How does a nanobody grip a site that mixes greasy side chains with positive charges and exposed backbone? That is the problem posed by this bacterial MoaD/ThiS family protein, whose site spans strands, loops and the end of the chain shown. Every structure and outcome here reflects how a prediction model sees the interface, not a laboratory measurement.

Target: MSVRVKLPPILQEPSGGVEAPEVTGRTVGECLESLEAQFPGIKDHLFDRQGKLLRIYGIYLDADGLRPIELDTTVRDGDEIVILNFLMGG

Starting nanobody: QVQLVESGGGLVQPGGSLRLSCAASGFSFSSDYDIIMGWFRQAPGQGLEAVAAILIGGGTTYYADSVKGRFTISRDNSKNTLYLQMNSLRAEDTAVYYCAAKIYDADDGELIGEYWGQGTLVTVSS

Structure prediction before any mutation:
């Protein structure tokens, strides 16, 4: 299964400049673990020490536009997970 | 139930101005909640992009670099309405503009809900 994670510009430094890395997983959470395996430390930019998503970010599936998602939301082959910086961080 | 309703979109010439409104219902800007609101846009053939945001309680504002100095986010708590004043519009500002809100419980910091409007189309063309 191949899924892309589109990163906001502030997260493209931890990804080494890759805008939409390909990941694997059956859920959004699993896809973010795959992302962490590719770019160690990237989840520390997204989540606090209690594992909660930082308020500045939103996570969405592009297939349905603006539909908000949970980490246990199921993903399908070819989906794109979009991470937006709500507060524009930079 | 929470609703966000955008208005004020339309056709405008380059260099022109528009003011978008987002009327909120189902919650109050004057509540004890921590509320983050913002404007997002999606241009034809492009992904969703953050434009501007405001922390409702304190009024702190944030802008994308592409709109700084041209767009102003604001709100009127008595009207429960968020605004986006768009000046010096350019063709690349053409998009559907969405209003969104993230509402948090002030005591424990948990997300109560995230809500989006239906969008309003802004077209900047000669």
């Amino acid at each position: 299964m191949s899924v892309r994670v589109k990163l906001p510009p502030i997260l493209q430094e931890p990804s080494g400049g890759v805008e939409a890395p390909e990941v694997t997983g059956r859920t959004v959470g699993e896809c973010l673990e795959s992302l962490e395996a590719q770019f160690p430390g990237i989840k520390d930019h997204l989540f606090d020490r209690q594992g909660k998503l930082l308020r500045i970010y939103g996570i969405y599936l592009d297939a349905d536009g603006l539909r908000p998602i949970e980490l246990d939301t199921t993903v399908r082959d070819g989906d794109e997970i979009v991470i937006l910086n709500f507060l524009m961080g930079g | 139930q929470v609703q966000l309703v955008e208005s004020g979109g339309g056709l405008v010439q380059p260099g022109g101005s528009l003011r978008l409104s987002c009327a909120a219902s189902g919650f109050s800007f004057s509540s004890d909640y921590d509320i983050i609101m913002g404007w997002f846009r999606q241009a034809p053939g492009q992904g969703l992009e953050a434009v501007a945001a405001i922390l409702i309680g304190g009024g702190t504002t944030y802008y994308a670099d592409s709109v700084k100095g041209r767009f102003t986010i604001s709100r009127d708590n008595s009207k429960n309405t968020l605004y986006l004043q768009m000046n010096s519009l350019r063709a690349e500002d053409t998009a559907v503009y969405y209003c969104a809100a993230k509402i948090y419980d002030a005591d424990d910091g948990e997300l109560i809900g995230e809500y989006w409007g239906q969008g309003t189309l802004v077209t900047v063309s000669s």

Numbering runs sequentially along each chain, not by an antibody scheme. Initially, binder framework residues F40, L48 and W116 together cover target Y60, L66, L84 and F86. All substitutions are in the binder's three variable loops, CDR1 to CDR3. Each step is compared with the baseline, the best design so far, and is carried forward only if it improves on it.

## Step 1

Q: What do I36V, Y62H and E114T do? I36 in CDR1 grazes target R55, F86 and L87. Y62 in CDR2 rests on target L87 and M88. E114 in CDR3 hydrogen-bonds to target Y60 and touches P68.

A: They are predicted to destabilize the complex. No reliable pose emerges, so the cause is unclear.

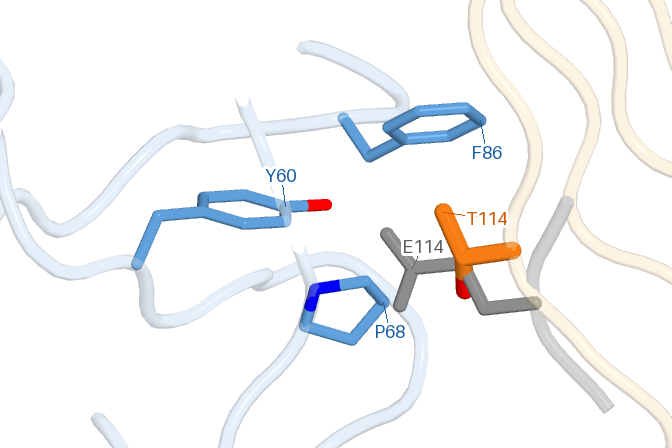
E114T near target Y60, P68 and F86, with the old side chain gray, the new one orange and target residues blue. Throughout, dashed lines are the polar contacts of just the one model drawn; the description keeps to bonds found in a majority of the models.

## Step 2

Q: What about L55W, K102V and E114M? L55 in CDR2 brushes target L87. K102 in CDR3 hydrogen-bonds to the backbone of target R55 and Y57 and lies against F86, while E114 bonds to target Y60.

A: The calculation disfavors them. The pose is uncertain, though valine cannot supply lysine's side-chain hydrogen bonds, which may contribute.

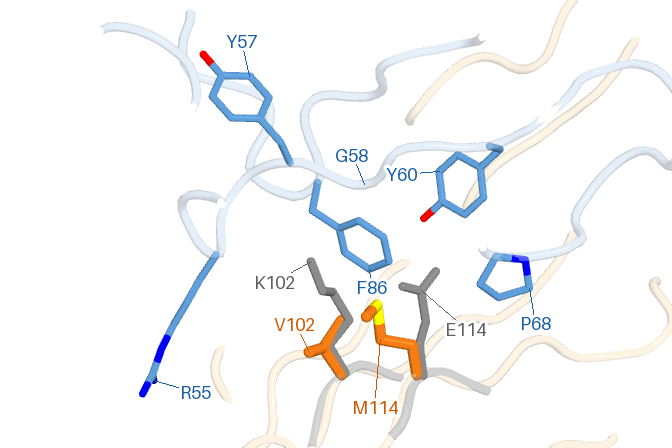
E114M and K102V, laid onto the baseline pose, near target R55, Y57, Y60 and F86.

## Step 3

Q: How do A53S, G58S and A100Y fare? In CDR2, A53 touches target L87 and binder G58 has no steady contact. A100 in CDR3 touches target F86.

A: This design is predicted to bind more tightly and becomes the baseline. S53 adds a hydrogen bond to the target L87 backbone, and Y100 sets a ring against target F86. Together these may outweigh the contacts lost by framework A50 and Y98.

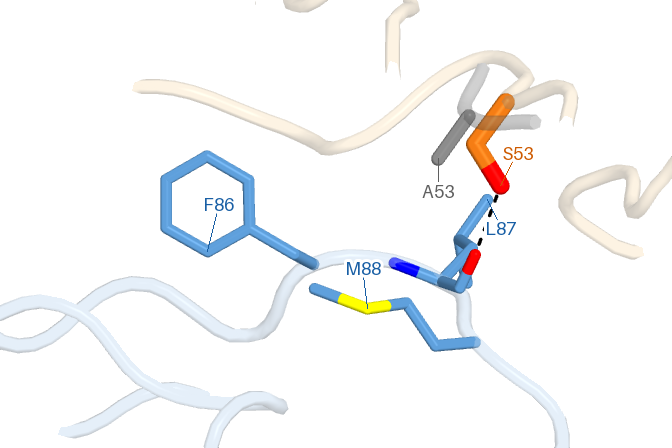
A53S beside target F86, L87 and M88.

## Step 4

Q: What follows from I36V, S53A and Y104F? I36 has no steady partner, S53 bonds to target L87, and Y104 in CDR3 leans on target R55.

A: Binding is much less likely, by the model. No dependable pose explains why, but removing both hydroxyls may matter.

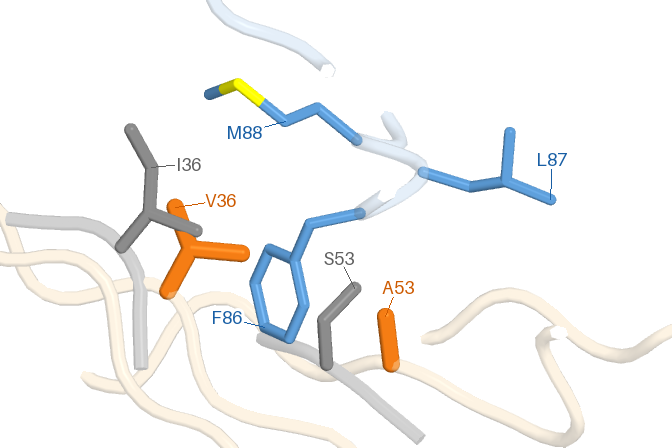
I36V and S53A near target F86, L87 and M88.

## Step 5

Q: What happens with S53I and Y62S? Both old residues contact target L87, and Y62 also reaches M88.

A: The pair is predicted to destabilize the complex greatly, leaving its arrangement uncertain. Isoleucine cannot make serine's hydrogen bond and might crowd the target backbone.

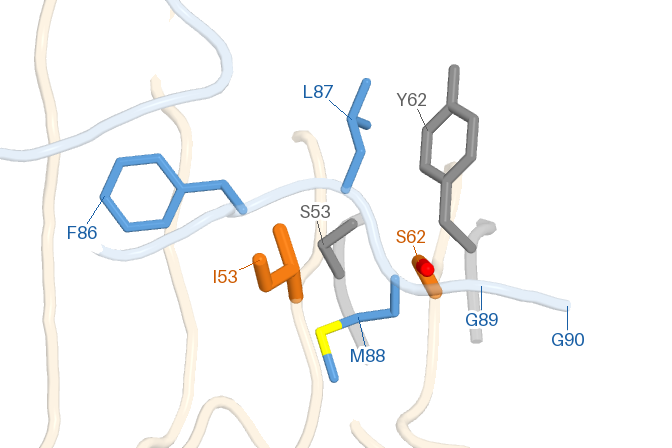
S53I and Y62S along target F86 through G90.

## Step 6

Q: How about I36L, Y100F and Y104T? I36 lacks a steady contact, Y100 meets target F86, and Y104 meets target R55.

A: Weaker binding is predicted. L36 reaches target F86 and L87, and F100 stays on F86. T104 only skims target R55, and the backbone of binder G109 loses its hydrogen bond to that arginine. These losses may dominate, although K102 gains contact there.

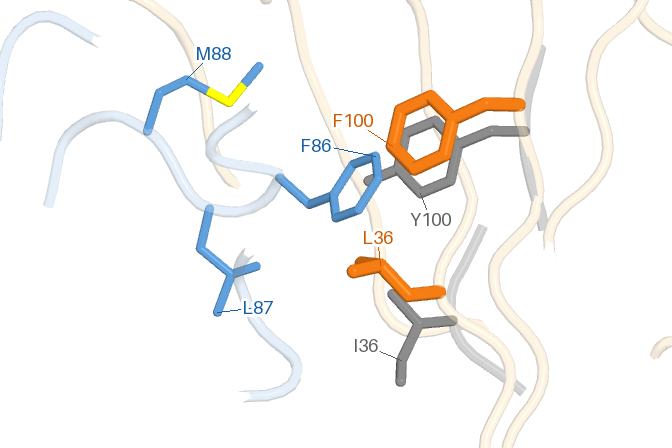
I36L and Y100F near target F86, L87 and M88.

## Step 7

Q: What do I36M and E114W change? I36 has no lasting contact, while E114 bonds to target Y60.

A: Predicted binding is about the same, so the baseline stays. M36 touches target F86 and M88, and W114 covers target G58, P68 and F86. New packing may simply offset the lost hydrogen bond.

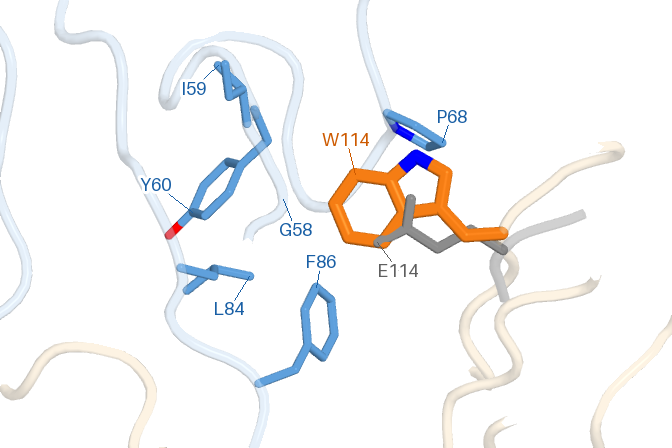
E114W among target G58, Y60, P68 and F86.

## Step 8

Q: What comes of S28T, S53A and Y100A? S28 in CDR1 has no steady partner, S53 bonds to target L87, and Y100 rests on target F86.

A: The variant is disfavored by the calculation. T28 remains unengaged. Both alanines keep their neighbors and A50 regains target M88, but the missing hydrogen bond and ring probably cost more.

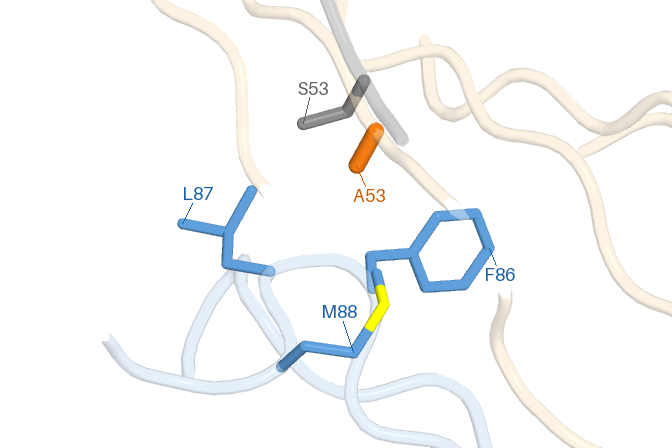
S53A beside target F86, L87 and M88.

## Step 9

Q: And S53A with Y100A alone, at those same contacts with target L87 and F86?

A: This too is predicted to bind more weakly. The serine's bond disappears, and W116 leaves target L66 and F86. Since binder S58 remains, the gain in step 3 likely depends on S53, Y100 or both.

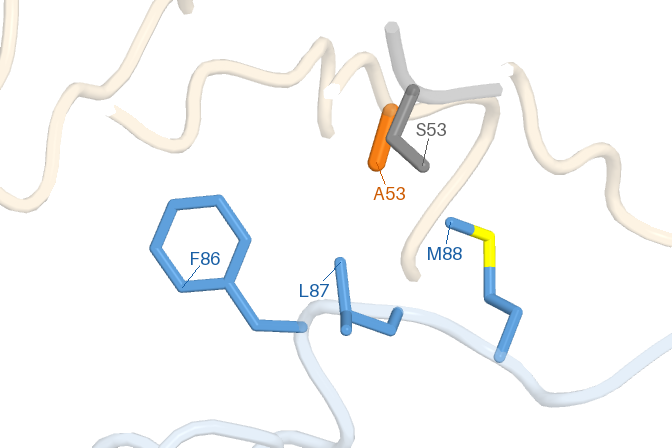
S53A with target F86, L87 and M88.

## Step 10

Q: What is the effect of Y62Q and K102D? Y62 lies on target L87 and M88, and K102 bonds to the backbone of target R55 and Y57.

A: The calculation strongly disfavors them and yields no trustworthy pose. Aspartate cannot donate hydrogen bonds to backbone carbonyls as lysine does, a plausible part of the cost.

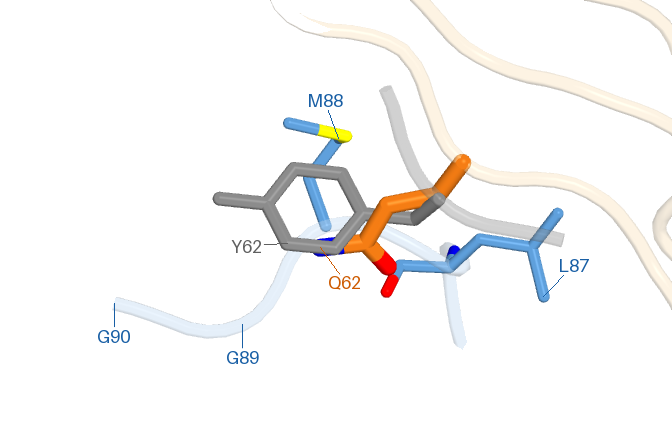
Y62Q near target L87 through G90.

## Step 11

Q: Where do S53T, Y104F and E110Y lead? S53 bonds to target L87, Y104 touches target R55, and E110 in CDR3 forms a salt bridge with target K52.

A: By the model, this design is less likely to bind. T53 bonds to the target F86 backbone instead, and F104 stays on target R55. Y110 finds no steady partner and G109 loses its bond, so missing polar contacts may be responsible.

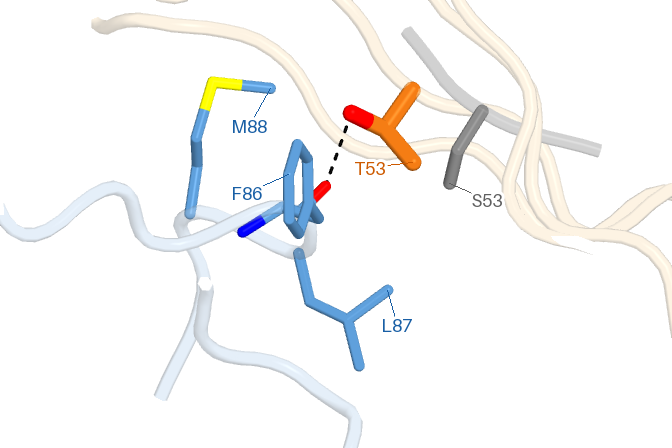
S53T beside target F86, L87 and M88.

## Step 12

Q: What about K102A, G109Q and E110D, all in CDR3? K102 bonds to target R55 and Y57, G109 to target R55, and E110 pairs with target K52.

A: Far weaker binding is predicted, with no clear placement of the nanobody. Disturbing several neighboring polar contacts together may unseat the loop.

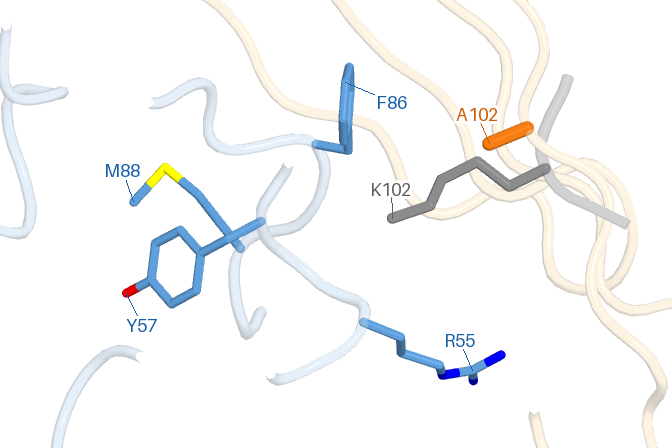
K102A near target R55, Y57, F86 and M88.

## Step 13

Q: How do Y100M, K102W and Y104D fare? Y100 touches target F86, K102 bonds to target R55 and Y57, and Y104 lies against R55.

A: They are predicted to destabilize the complex. M100 keeps its contact, and D104 gains a salt bridge to target R55. However, W102 retains only the R55 bond, and W116 leaves target L84 and F86, perhaps cancelling that benefit.

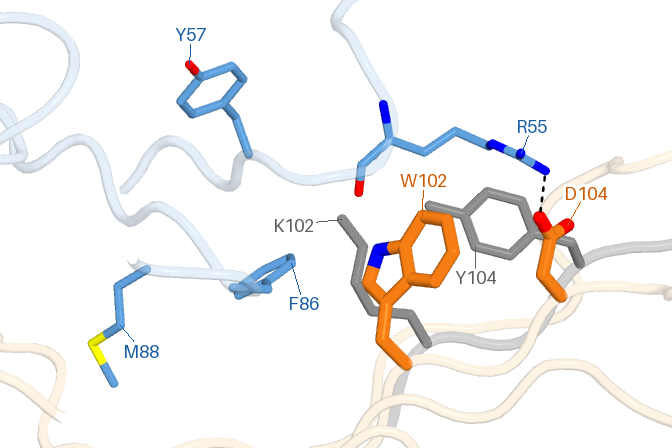
K102W and Y104D near target R55, Y57 and F86.

## Step 14

Q: What do Y100I, G109D and E114Y bring? The old residues contact target F86, R55 and Y60, respectively.

A: The model finds binding less likely. I100 stays on target F86, D109 forms a salt bridge with target R55, and Y114 covers target G58, P68 and F86. The pose shifts, and losing both the bond to target Y60 and W116's contact with F86 may outweigh the additions.

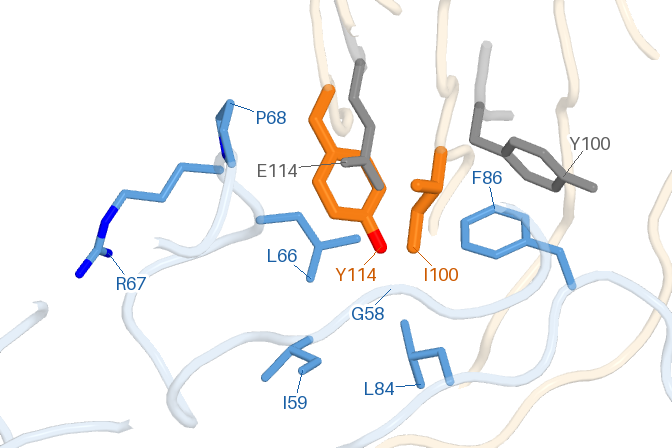
E114Y and Y100I among target G58, L66, P68 and F86.

## Step 15

Q: What happens with I36L and K102R? I36 has no steady contact, while K102 bonds to target R55 and Y57 and touches F86.

A: The pair is predicted to stabilize the complex, and both enter the baseline. L36 reaches target F86 and L87, while R102 preserves lysine's contacts. Added hydrophobic packing with a retained donor plausibly outweighs losing G109's bond and W116's contact with target L66.

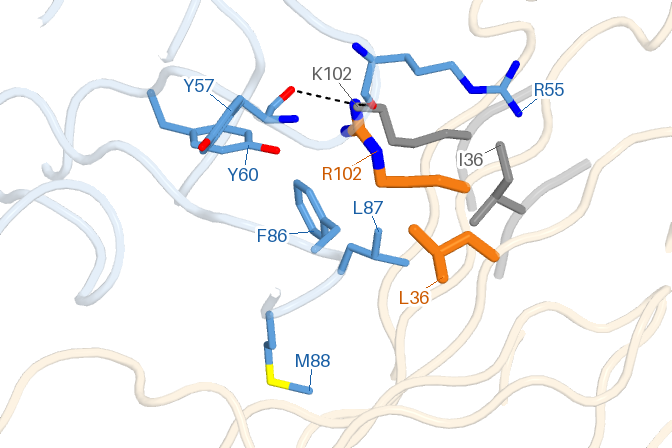
K102R and I36L near target R55, Y57, F86 and L87.

## Step 16

Q: What results from Y100A, E110R and E114D? Y100 now both touches target F86 and bonds to its backbone, E110 pairs with target K52, and E114 bonds to target Y60.

A: The calculation disfavors this set. D114 keeps its bond and adds target P68, but A100 loses the backbone bond, R110 loses the salt bridge, and framework contacts rearrange. The lost ring and reversed charge are the likelier causes.

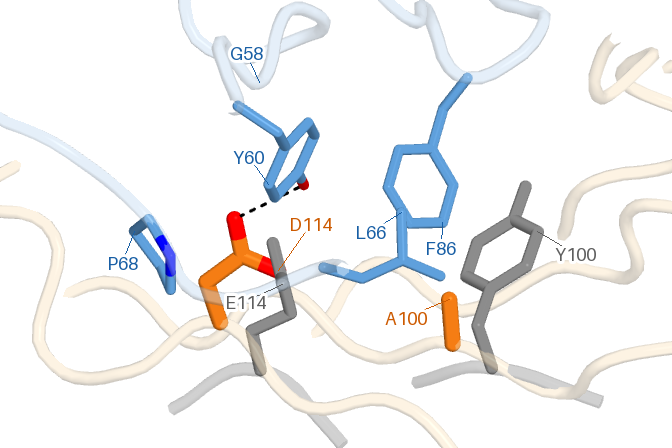
E114D and Y100A near target Y60, P68 and F86.

## Step 17

Q: How about Y62T, A106S and E114D? Y62 rests on target L87, A106 in CDR3 has no steady partner, and E114 bonds to target Y60.

A: Tighter binding is predicted, and all three join the baseline. T62 keeps its contact and bonds to the target G89 backbone, while S106 stays unengaged. D114 holds target Y60 and touches P68, and that tyrosine gains a bond from R102 and packing from W116. Either region could explain the improvement.

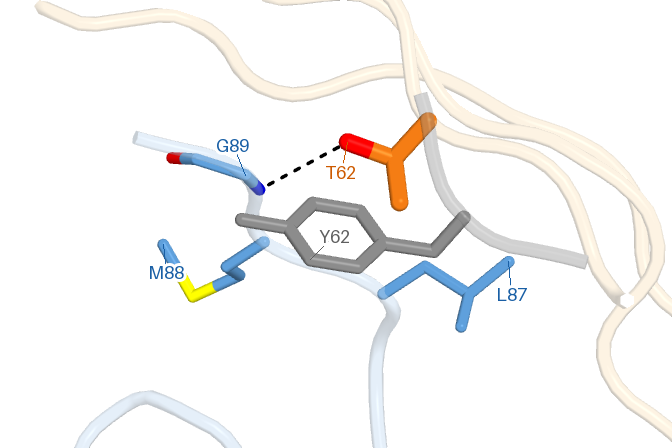
Y62T beside target L87, M88 and G89.

## Step 18

Q: What do D34E, S53A and Y104D do? D34 in CDR1 lacks steady contact, and S53 bonds to target L87. Y104 now bonds to the target R55 backbone and touches R55 and M88.

A: They make binding far less likely, by the model. Without a reliable pose, losing the hydrogen bonds of S53 and Y104 is only a possible explanation.

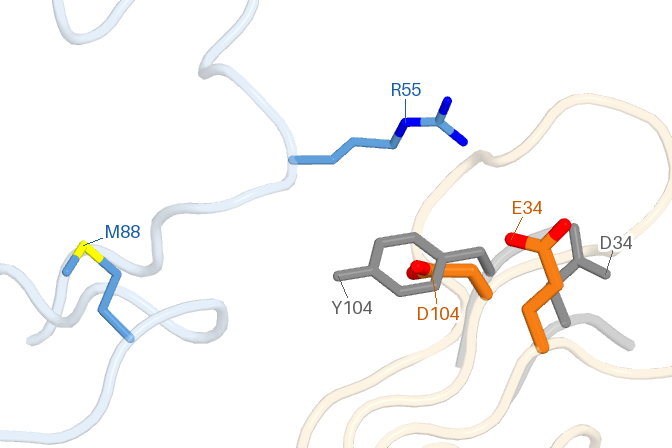
Y104D and D34E near target R55 and M88.

## What the predictions favor

The best design comes from step 17 and carries I36L, A53S, G58S, Y62T, A100Y, K102R, A106S and E114D. It is predicted to bind much more tightly than the start, with moderate confidence in its interface.

Final nanobody: QVQLVESGGGLVQPGGSLRLSCAASGFSFSSDYDILMGWFRQAPGQGLEAVASILIGSGTTTYADSVKGRFTISRDNSKNTLYLQMNSLRAEDTAVYYCYARIYDSDDGELIGDYWGQGTLVTVSS

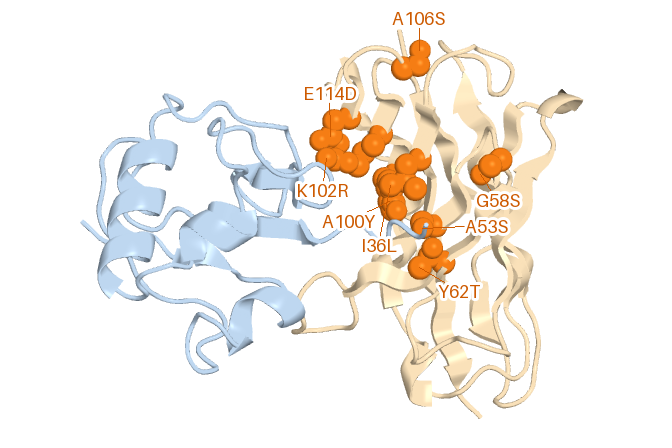
The final complex, with the target pale blue, the binder pale orange and side chains that differ from the start as orange spheres.

The predictions favor hydrophobic and aromatic side chains, binder L36, F40, L48, Y100 and W116, over target L66, L84, F86 and M88. Around them, small hydroxyl residues at binder positions 53 and 62 bond to the backbone of the target's tail, and a long, positive donor at 102 reaches the backbone of target R55 and Y57. Tyrosine at 104 holds target R55, while acids at 110 and 114 meet target K52 and Y60.

Because substitutions come in groups, individual preferences remain inferences. Still, the calculation disfavors every set that replaces binder S53, Y100, Y104 or E110, or removes the positive charge at 102. Those changes are the ones to avoid, even when the same set offers a new salt bridge to target R55.